# Designing a minibinder for a Nitrospirota protein

Our target is a putative phage metallopeptidase domain-containing protein from Nitrospirota.

Target sequence: MGNRYEEAQVDVRTLVGEIVAEFMPELINARIKVLFDVKKRTSRGKIVISRLQKCSDLLRFLTKDETGGGEGYDFILYLDKVTINAVDKDDKVRIIRHQLRHIEVDIETPENPYKIVHPDVRDFFIELELNKQDIRWAERVSEVAASLYEAKTEAEAKL

Starting binder: MTEEELKQKAMYLFLEIRDEIIEEEYPFYGDEYYEEDFEEEIENLEEYAKENGPEEFIRRFLQ

Modelled complex:
Amino acid sequence: MGNRYEEAQVDVRTLVGEIVAEFMPELINARIKVLFDVKKRTSRGKIVISRLQKCSDLLRFLTKDETGGGEGYDFILYLDKVTINAVDKDDKVRIIRHQLRHIEVDIETPENPYKIVHPDVRDFFIELELNKQDIRWAERVSEVAASLYEAKTEAEAKL
Amino acid sequence: MTEEELKQKAMYLFLEIRDEIIEEEYPFYGDEYYEEDFEEEIENLEEYAKENGPEEFIRRFLQ
Repeated sequence: MGNRYEEAQVDVRTLVGEIVAEFMPELINARIKVLFDVKKRTSRGKIVISRLQKCSDLLRFLTKDETGGGEGYDFILYLDKVTINAVDKDDKVRIIRHQLRHIEVDIETPENPYKIVHPDVRDFFIELELNKQDIRWAERVSEVAASLYEAKTEAEAKL
Repeated sequence: MTEEELKQKAMYLFLEIRDEIIEEEYPFYGDEYYEEDFEEEIENLEEYAKENGPEEFIRRFLQ
């Protein structure tokens, strides 16, 4: 017990900071602890490559001394060590960027500005291949649905 | 062991115990956001750790 997770290597921790700076600068003040998972994790028949967790008050307290401001970490990013060390840099960026995209910043609550959101799309490998020539199809359909229901709501309000 | 080292050790131990709760009660929960299914048990563990501090948490659960 107590040996499943370890702090990610410095090159991976540096890459996380570079990804924030390049792709999601709104997270520049987010304190993200990066852990390697050294044991295989499987969920619903698939290997879990990464996870993101917002830190509870306990986790903030337990990590307070690790942060320069003494406030602890805001998030823990978990990465499967075997997978991360095996894939090329472009795939490391894809994995990390995908997880960080779950963080939404609410500037109206600066004392607790972060929340976790769900992806816009969840899909299957075969469907990604079938739709590779039209990567915006789901967004287009979502916009159509929104327009139709907005029109319906406006029509009902005029009655 | 310094206070910093105690906190870090308690953090890693907490994560391991949380994972065991998830696996023993609800096998193979590995997707993001499954913590809601274990909310009460995890909150009780967090409350214990906060009330007793990192040294006592380590003593109780590392045995």

Every structure and binding outcome here is a computed prediction, with no measurement behind it.

## Trial 1: E4Y, E35Q and K50M

We begin with three substitutions. Binder E4, in helix 1, rests against target D65; loop residue E35 has no lasting contact; and K50, in helix 2, lies against target L58. Next to the starting design, this variant is predicted to bind better, so it becomes our working design.

The pose shifts. Binder Y4 touches target D65 and E66, M50 touches target L58 and F61, and Q35 stays free. Removing an acid beside acids and placing methionine against greasy side chains both make sense, but we cannot divide the credit.

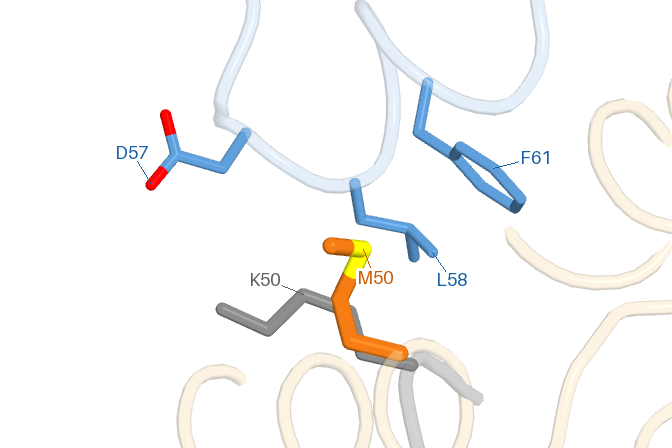
K50M near target D57, L58 and F61, with the old side chain gray, the new one orange and target residues blue. Each close-up shows one of several predicted models, with close polar atoms joined by dashes; the text follows the consensus of the predictions, so the two can differ.

## Trial 2: E3Y and Y29F

Binder E3, in helix 1, only grazes target D65, while Y29, in the loop, sits against target H102. With E3Y and Y29F in place, predicted binding falls, and we keep neither.

Binder Y3 brushes target F61, and F29 settles against target I49, I95 and H98. The binder's F28 even gains a backbone hydrogen bond to target I49. These contacts look attractive and do not explain the decline.

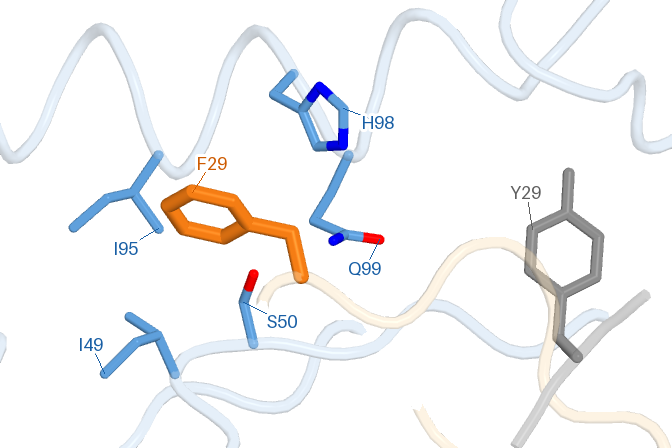
Y29F near target I49, I95 and H98, with the old binder laid onto the new pose.

## Trial 3: E3A, D19N and E46M

Alongside the peripheral E3, we change binder D19 in helix 1, which forms a salt bridge with target R41 and a hydrogen bond with target Y5. In helix 2, binder E46 hydrogen-bonds to target S56 and touches L58. With these three substitutions, modeled binding weakens sharply, and the working design stands.

No reliable pose emerges. Losing the acids at 19 and 46 could remove polar anchors from both helices, though this trial cannot separate the effects.

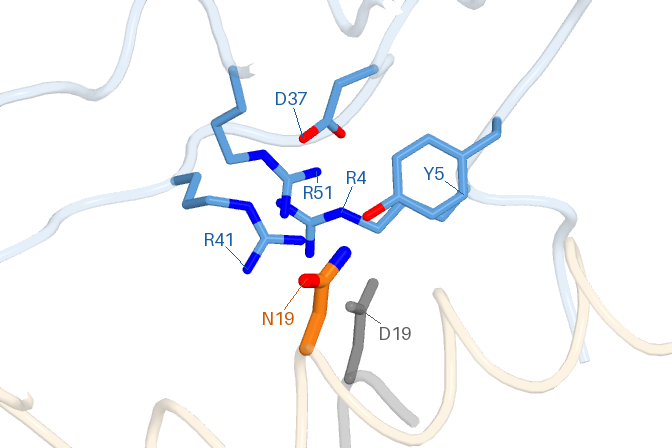
D19N near target R4, Y5 and R41, with the variant laid onto the earlier design's pose.

## Trial 4: M11Q, L15F and E16Y

All three sit in helix 1. Binder M11 nestles against target K33 and L62, L15 meets target Y5, and E16 hydrogen-bonds to the backbone of target R4. The substitutions leave the binder's predicted hold much looser, so we set them aside.

The variant cannot be placed with confidence. Added polarity at 11, added bulk at 15 or a lost hydrogen bond at 16 could each be responsible.

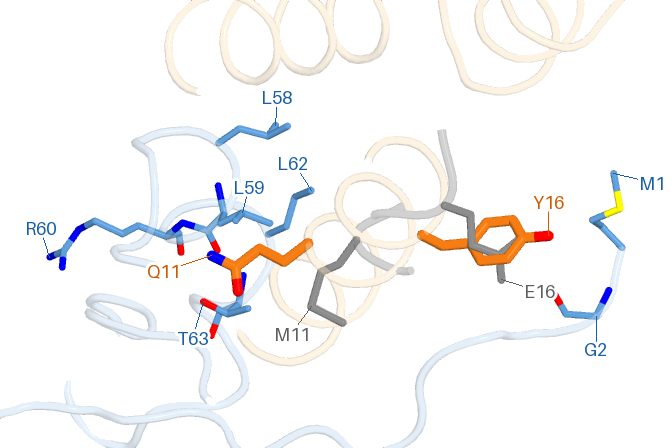
M11Q and E16Y near target M1, G2, L59 and L62, with the variant laid onto the earlier design's pose.

## Trial 5: Q35P

Back in the loop, binder Q35 makes no consistent contact with the target. The prediction for Q35P is a binder likely tighter than the working design, and we carry it forward.

The proline makes no steady contact either, but binder E16 gains a hydrogen bond to the backbone of target N3. Proline restricts backbone motion, so it may help indirectly by steadying the loop.

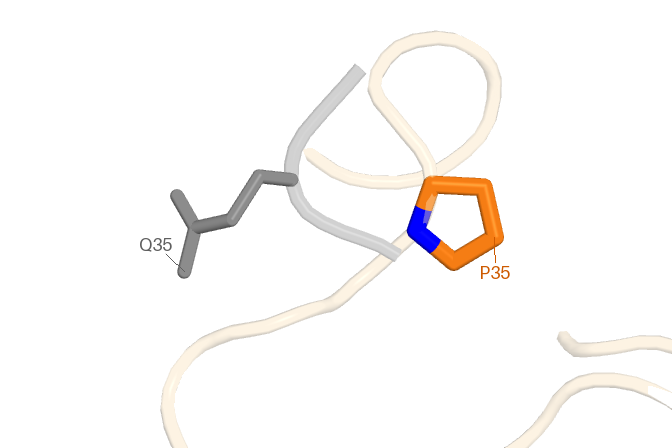
Q35P, with the old binder laid onto the new pose and no target residue close enough to draw.

## Trial 6: K7R and F28N

Binder K7, in helix 1, lies across target F61 and L62 and forms a salt bridge with D65. Binder F28, in the loop, leans on target R44. When K7R and F28N are modeled, the complex is stabilized, and both join the working design.

Binder R7 keeps the lysine's contacts and also reaches target K64, despite their like charges. Binder N28 scarcely meets target R44. Elsewhere, binder D19 and E32 gain salt bridges to target R4 and R122, respectively, and binder D31 meets target R51. Arginine's broad tip may suit this surface, but either substitution could drive the gain.

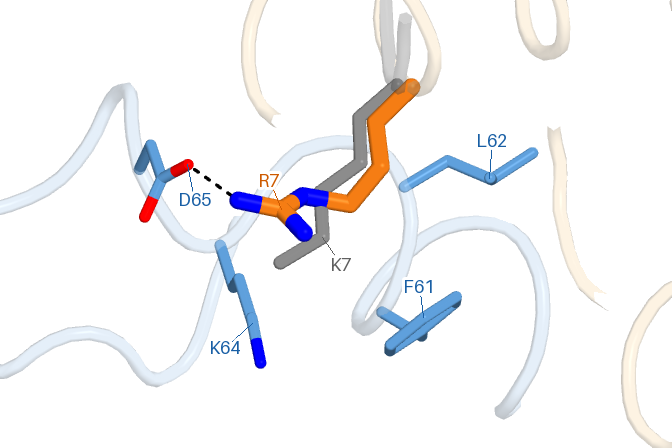
K7R beside target F61, L62, K64 and D65.

## Trial 7: D19N

Now we take D19N alone. The binder's aspartate bridges to target R4 and R41 and hydrogen-bonds to Y5. Next to the working design, the variant is predicted to bind far worse, so D19 stays.

Binder N19 touches target R4 and hydrogen-bonds to R41, but the salt bridges and the Y5 contact disappear. Some hydrogen bonds elsewhere go too. Asparagine is almost the same size as aspartate, which suggests that the negative charge is what matters beside these arginines.

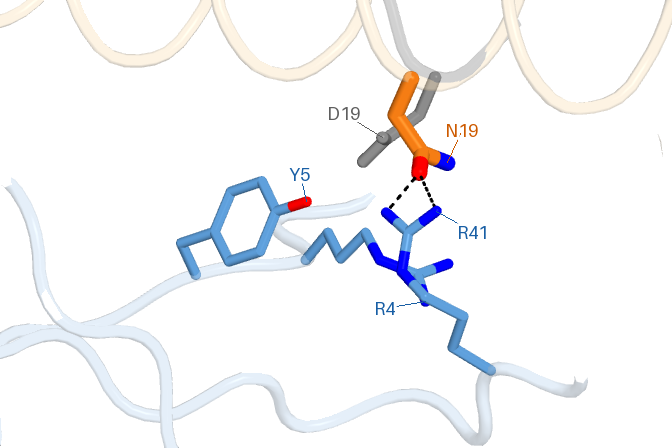
D19N beside target R4, Y5 and R41.

## Trial 8: F14W

Binder F14, in helix 1, presses against target L58 and L59. With F14W in place, computed binding falls steeply, and we retain phenylalanine.

Tryptophan touches the same leucines, but its neighbors rearrange. Binder L15 gains target L59 and I76, while binder A10 loses target L62 and binder D19 loses its bridge to target R4. The larger ring probably disturbs how the helix sits.

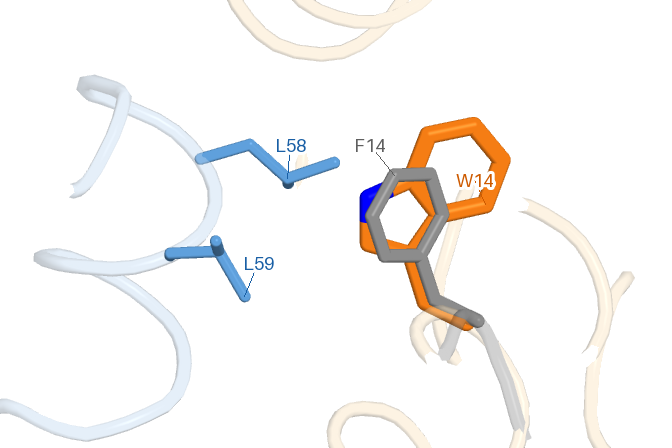
F14W beside target L58 and L59.

## Trial 9: M11A

We return to binder M11, resting against target K33 and L62, and shorten it. With M11A, predicted binding weakens drastically, so methionine remains.

There is no trustworthy pose to inspect. Alanine suits a helix but has little reach, so the likely cost is the lost nonpolar contact. Here a single substitution identifies a sensitive position.

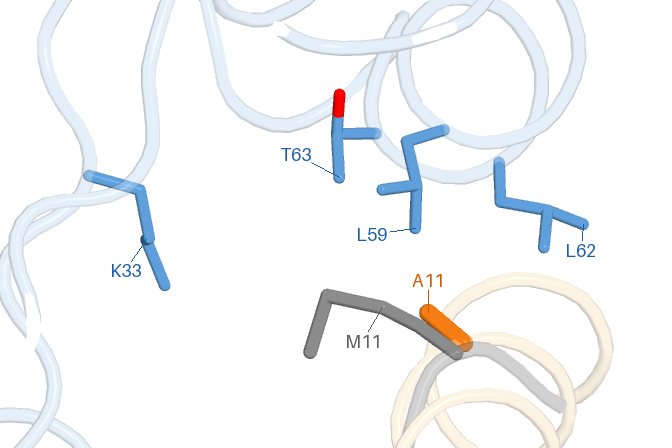
M11A near target K33, L59, L62 and T63.

## Trial 10: R7V, M11Q and E32G

Binder R7 spans target F61, L62, K64 and D65; M11 meets target K33 and L62; and loop residue E32 pairs with target R122. These substitutions leave the modeled grip far looser, and none is kept.

The binding arrangement becomes uncertain. Given M11A, changing the methionine is a reasonable suspect, but we have also removed the charges behind salt bridges at 7 and 32.

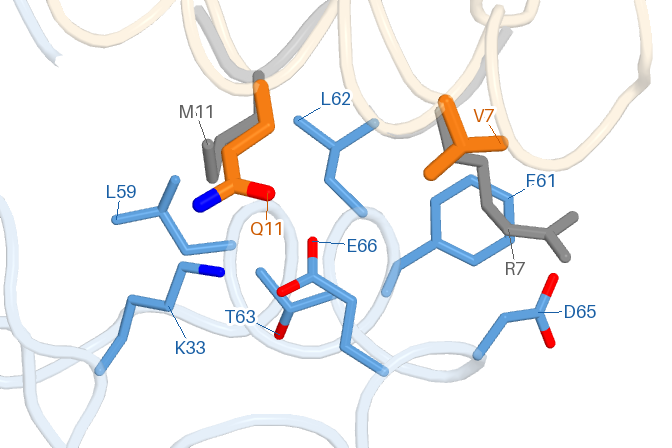
R7V and M11Q near target K33, F61, L62 and D65.

## Trial 11: A10L

Binder A10 is a small helix 1 residue tucked against target L62. For A10L, the prediction is a binder likely much looser than the working design, so we stay with alanine.

Although larger, binder L10 hardly reaches target L62. The loop also trades contacts, with binder E32 losing its bridge to target R122. Perhaps leucine does not fit where alanine did and unsettles the interface.

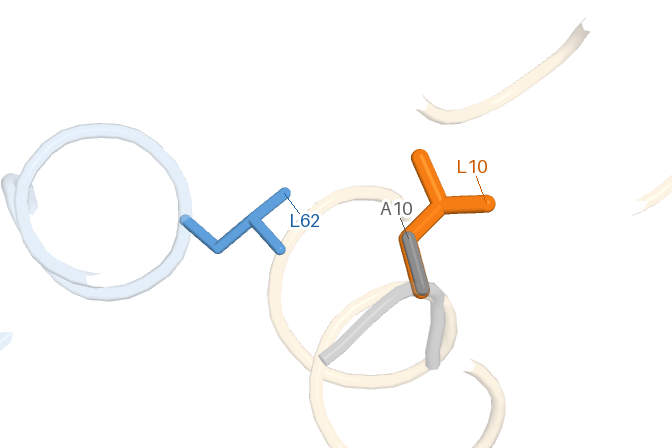
A10L beside target L62.

## Trial 12: Y4K and M11K

Binder Y4 rests on target D65, and M11 on target K33 and L62. When both are modeled as lysine, the complex is strongly destabilized, and the working design is unchanged.

We get no dependable pose. Lysine at 4 might complement the target's acids, but at 11 it would put positive charge beside target K33 and a leucine. That suspicion fits the other M11 variants, although it is not tested alone.

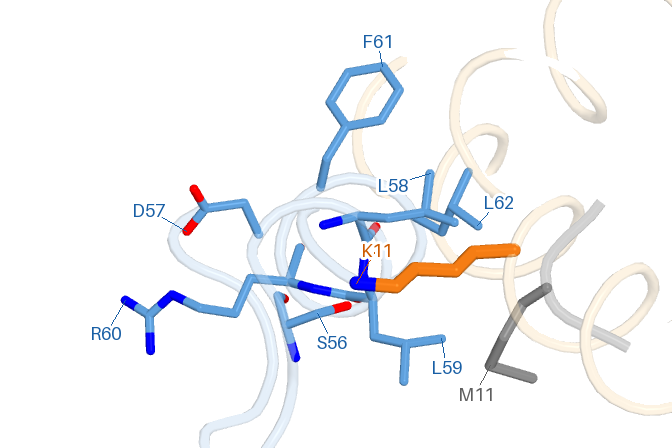
M11K near target L58, L59 and L62, with the variant laid onto the earlier design's pose.

## Trial 13: L15K and E20D

In helix 1, binder L15 lies against target Y5, while E20 just skims target M1. Next to the working design, this variant is expected to bind much worse, and we drop it.

Again the placement is unresolved. Putting a charge in leucine's nonpolar setting seems the likelier problem, though aspartate could also weaken the helix.

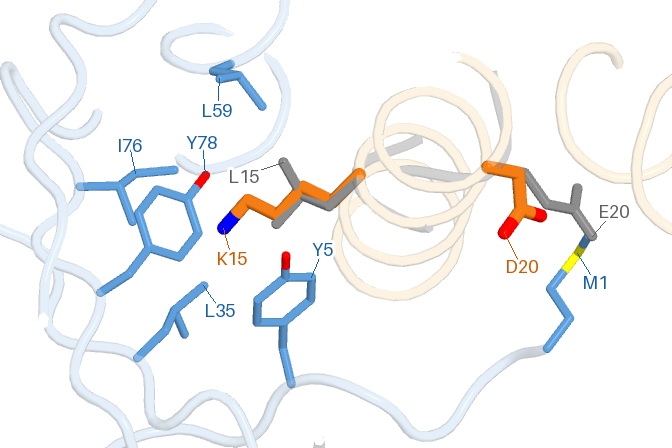
L15K and E20D near target M1, Y5, L59 and I76, with the variant laid onto the earlier design's pose.

## Trial 14: R7E

Here we reverse the charge of binder R7, which touches target F61 and L62, pairs with D65 and sits near K64. With R7E in place, predicted binding falls a long way, so we keep arginine.

Binder E7 forms a salt bridge with target K64, as does binder E3, but both now sit near the like charge of target D65. Position 7 also loses target F61. Apparently, pairing with K64 cannot make up for those changes.

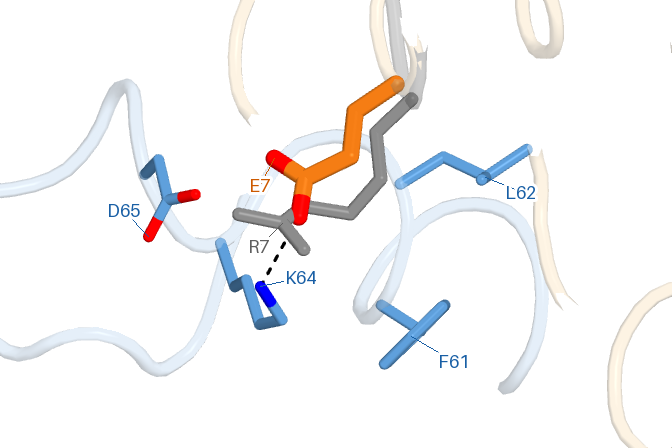
R7E beside target F61, L62, K64 and D65.

## Trial 15: Y4H and E46D

Binder Y4 contacts target D65, while E46 hydrogen-bonds to target S56 and lies along L58. With Y4H and E46D, computed binding weakens greatly, and neither goes forward.

Binder H4 touches target D65 and E66. Binder D46 keeps the hydrogen bond to target S56 but loses L58, and binder A10 loses target L62. Glutamate's extra length may matter, though histidine could share the blame.

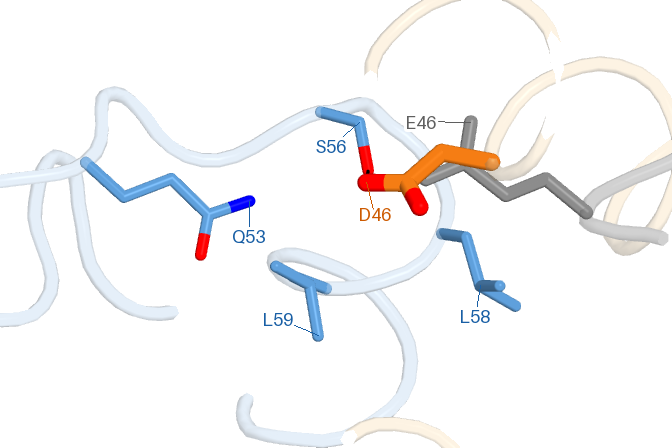
E46D near target Q53, S56, L58 and L59.

## Trial 16: Y33E

Binder Y33, in the loop, rests against target H118 and hydrogen-bonds to it. Y33E leaves the binder's predicted hold tighter, and we adopt it.

Yet binder E33 has no persistent contact, and binder R18 loses its hydrogen bonds to target Q53 and Y78. The contacts do not explain this gain.

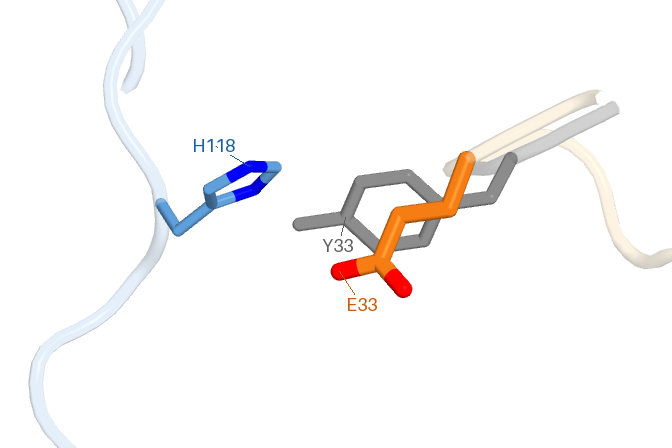
Y33E near target H118.

## What the predictions favor

The best design overall carries E4Y, K7R, F28N, Y33E, E35P and K50M. It is predicted to bind far better than the starting design, with a confidently modeled interface.

Final binder: MTEYELRQKAMYLFLEIRDEIIEEEYPNYGDEEYPEDFEEEIENLEEYAMENGPEEFIRRFLQ

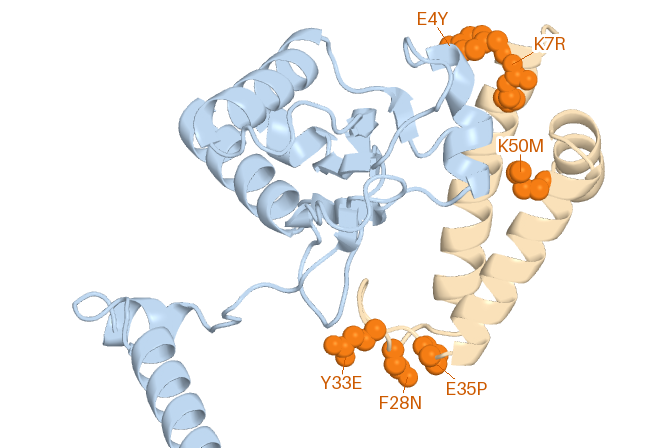
The final complex, with the target pale blue, the binder pale orange and side chains that differ from the start as orange spheres.

The predictions favor a binder whose first helix fits closely against the target's L58, L59, F61 and L62. Single substitutions support a small residue at binder position 10, methionine at 11 and phenylalanine at 14. They also support positive charge at 7, facing target D65, and an acid at 19, facing target R4 and R41.

The evidence is less direct for binder Y4 beside target D65 and E66, L15 against target Y5, E16 at the backbone of target R4, and E46 and M50 around target L58, since these changed only in combinations. In the binder's loop, proline at 35 and glutamate at 33 are favored without steady target contact.

So, on these predictions, avoid extra bulk at binder positions 10 and 14, shortening M11, reversing the charge at 7 or neutralizing D19, and be wary of polar side chains at 11 and 15.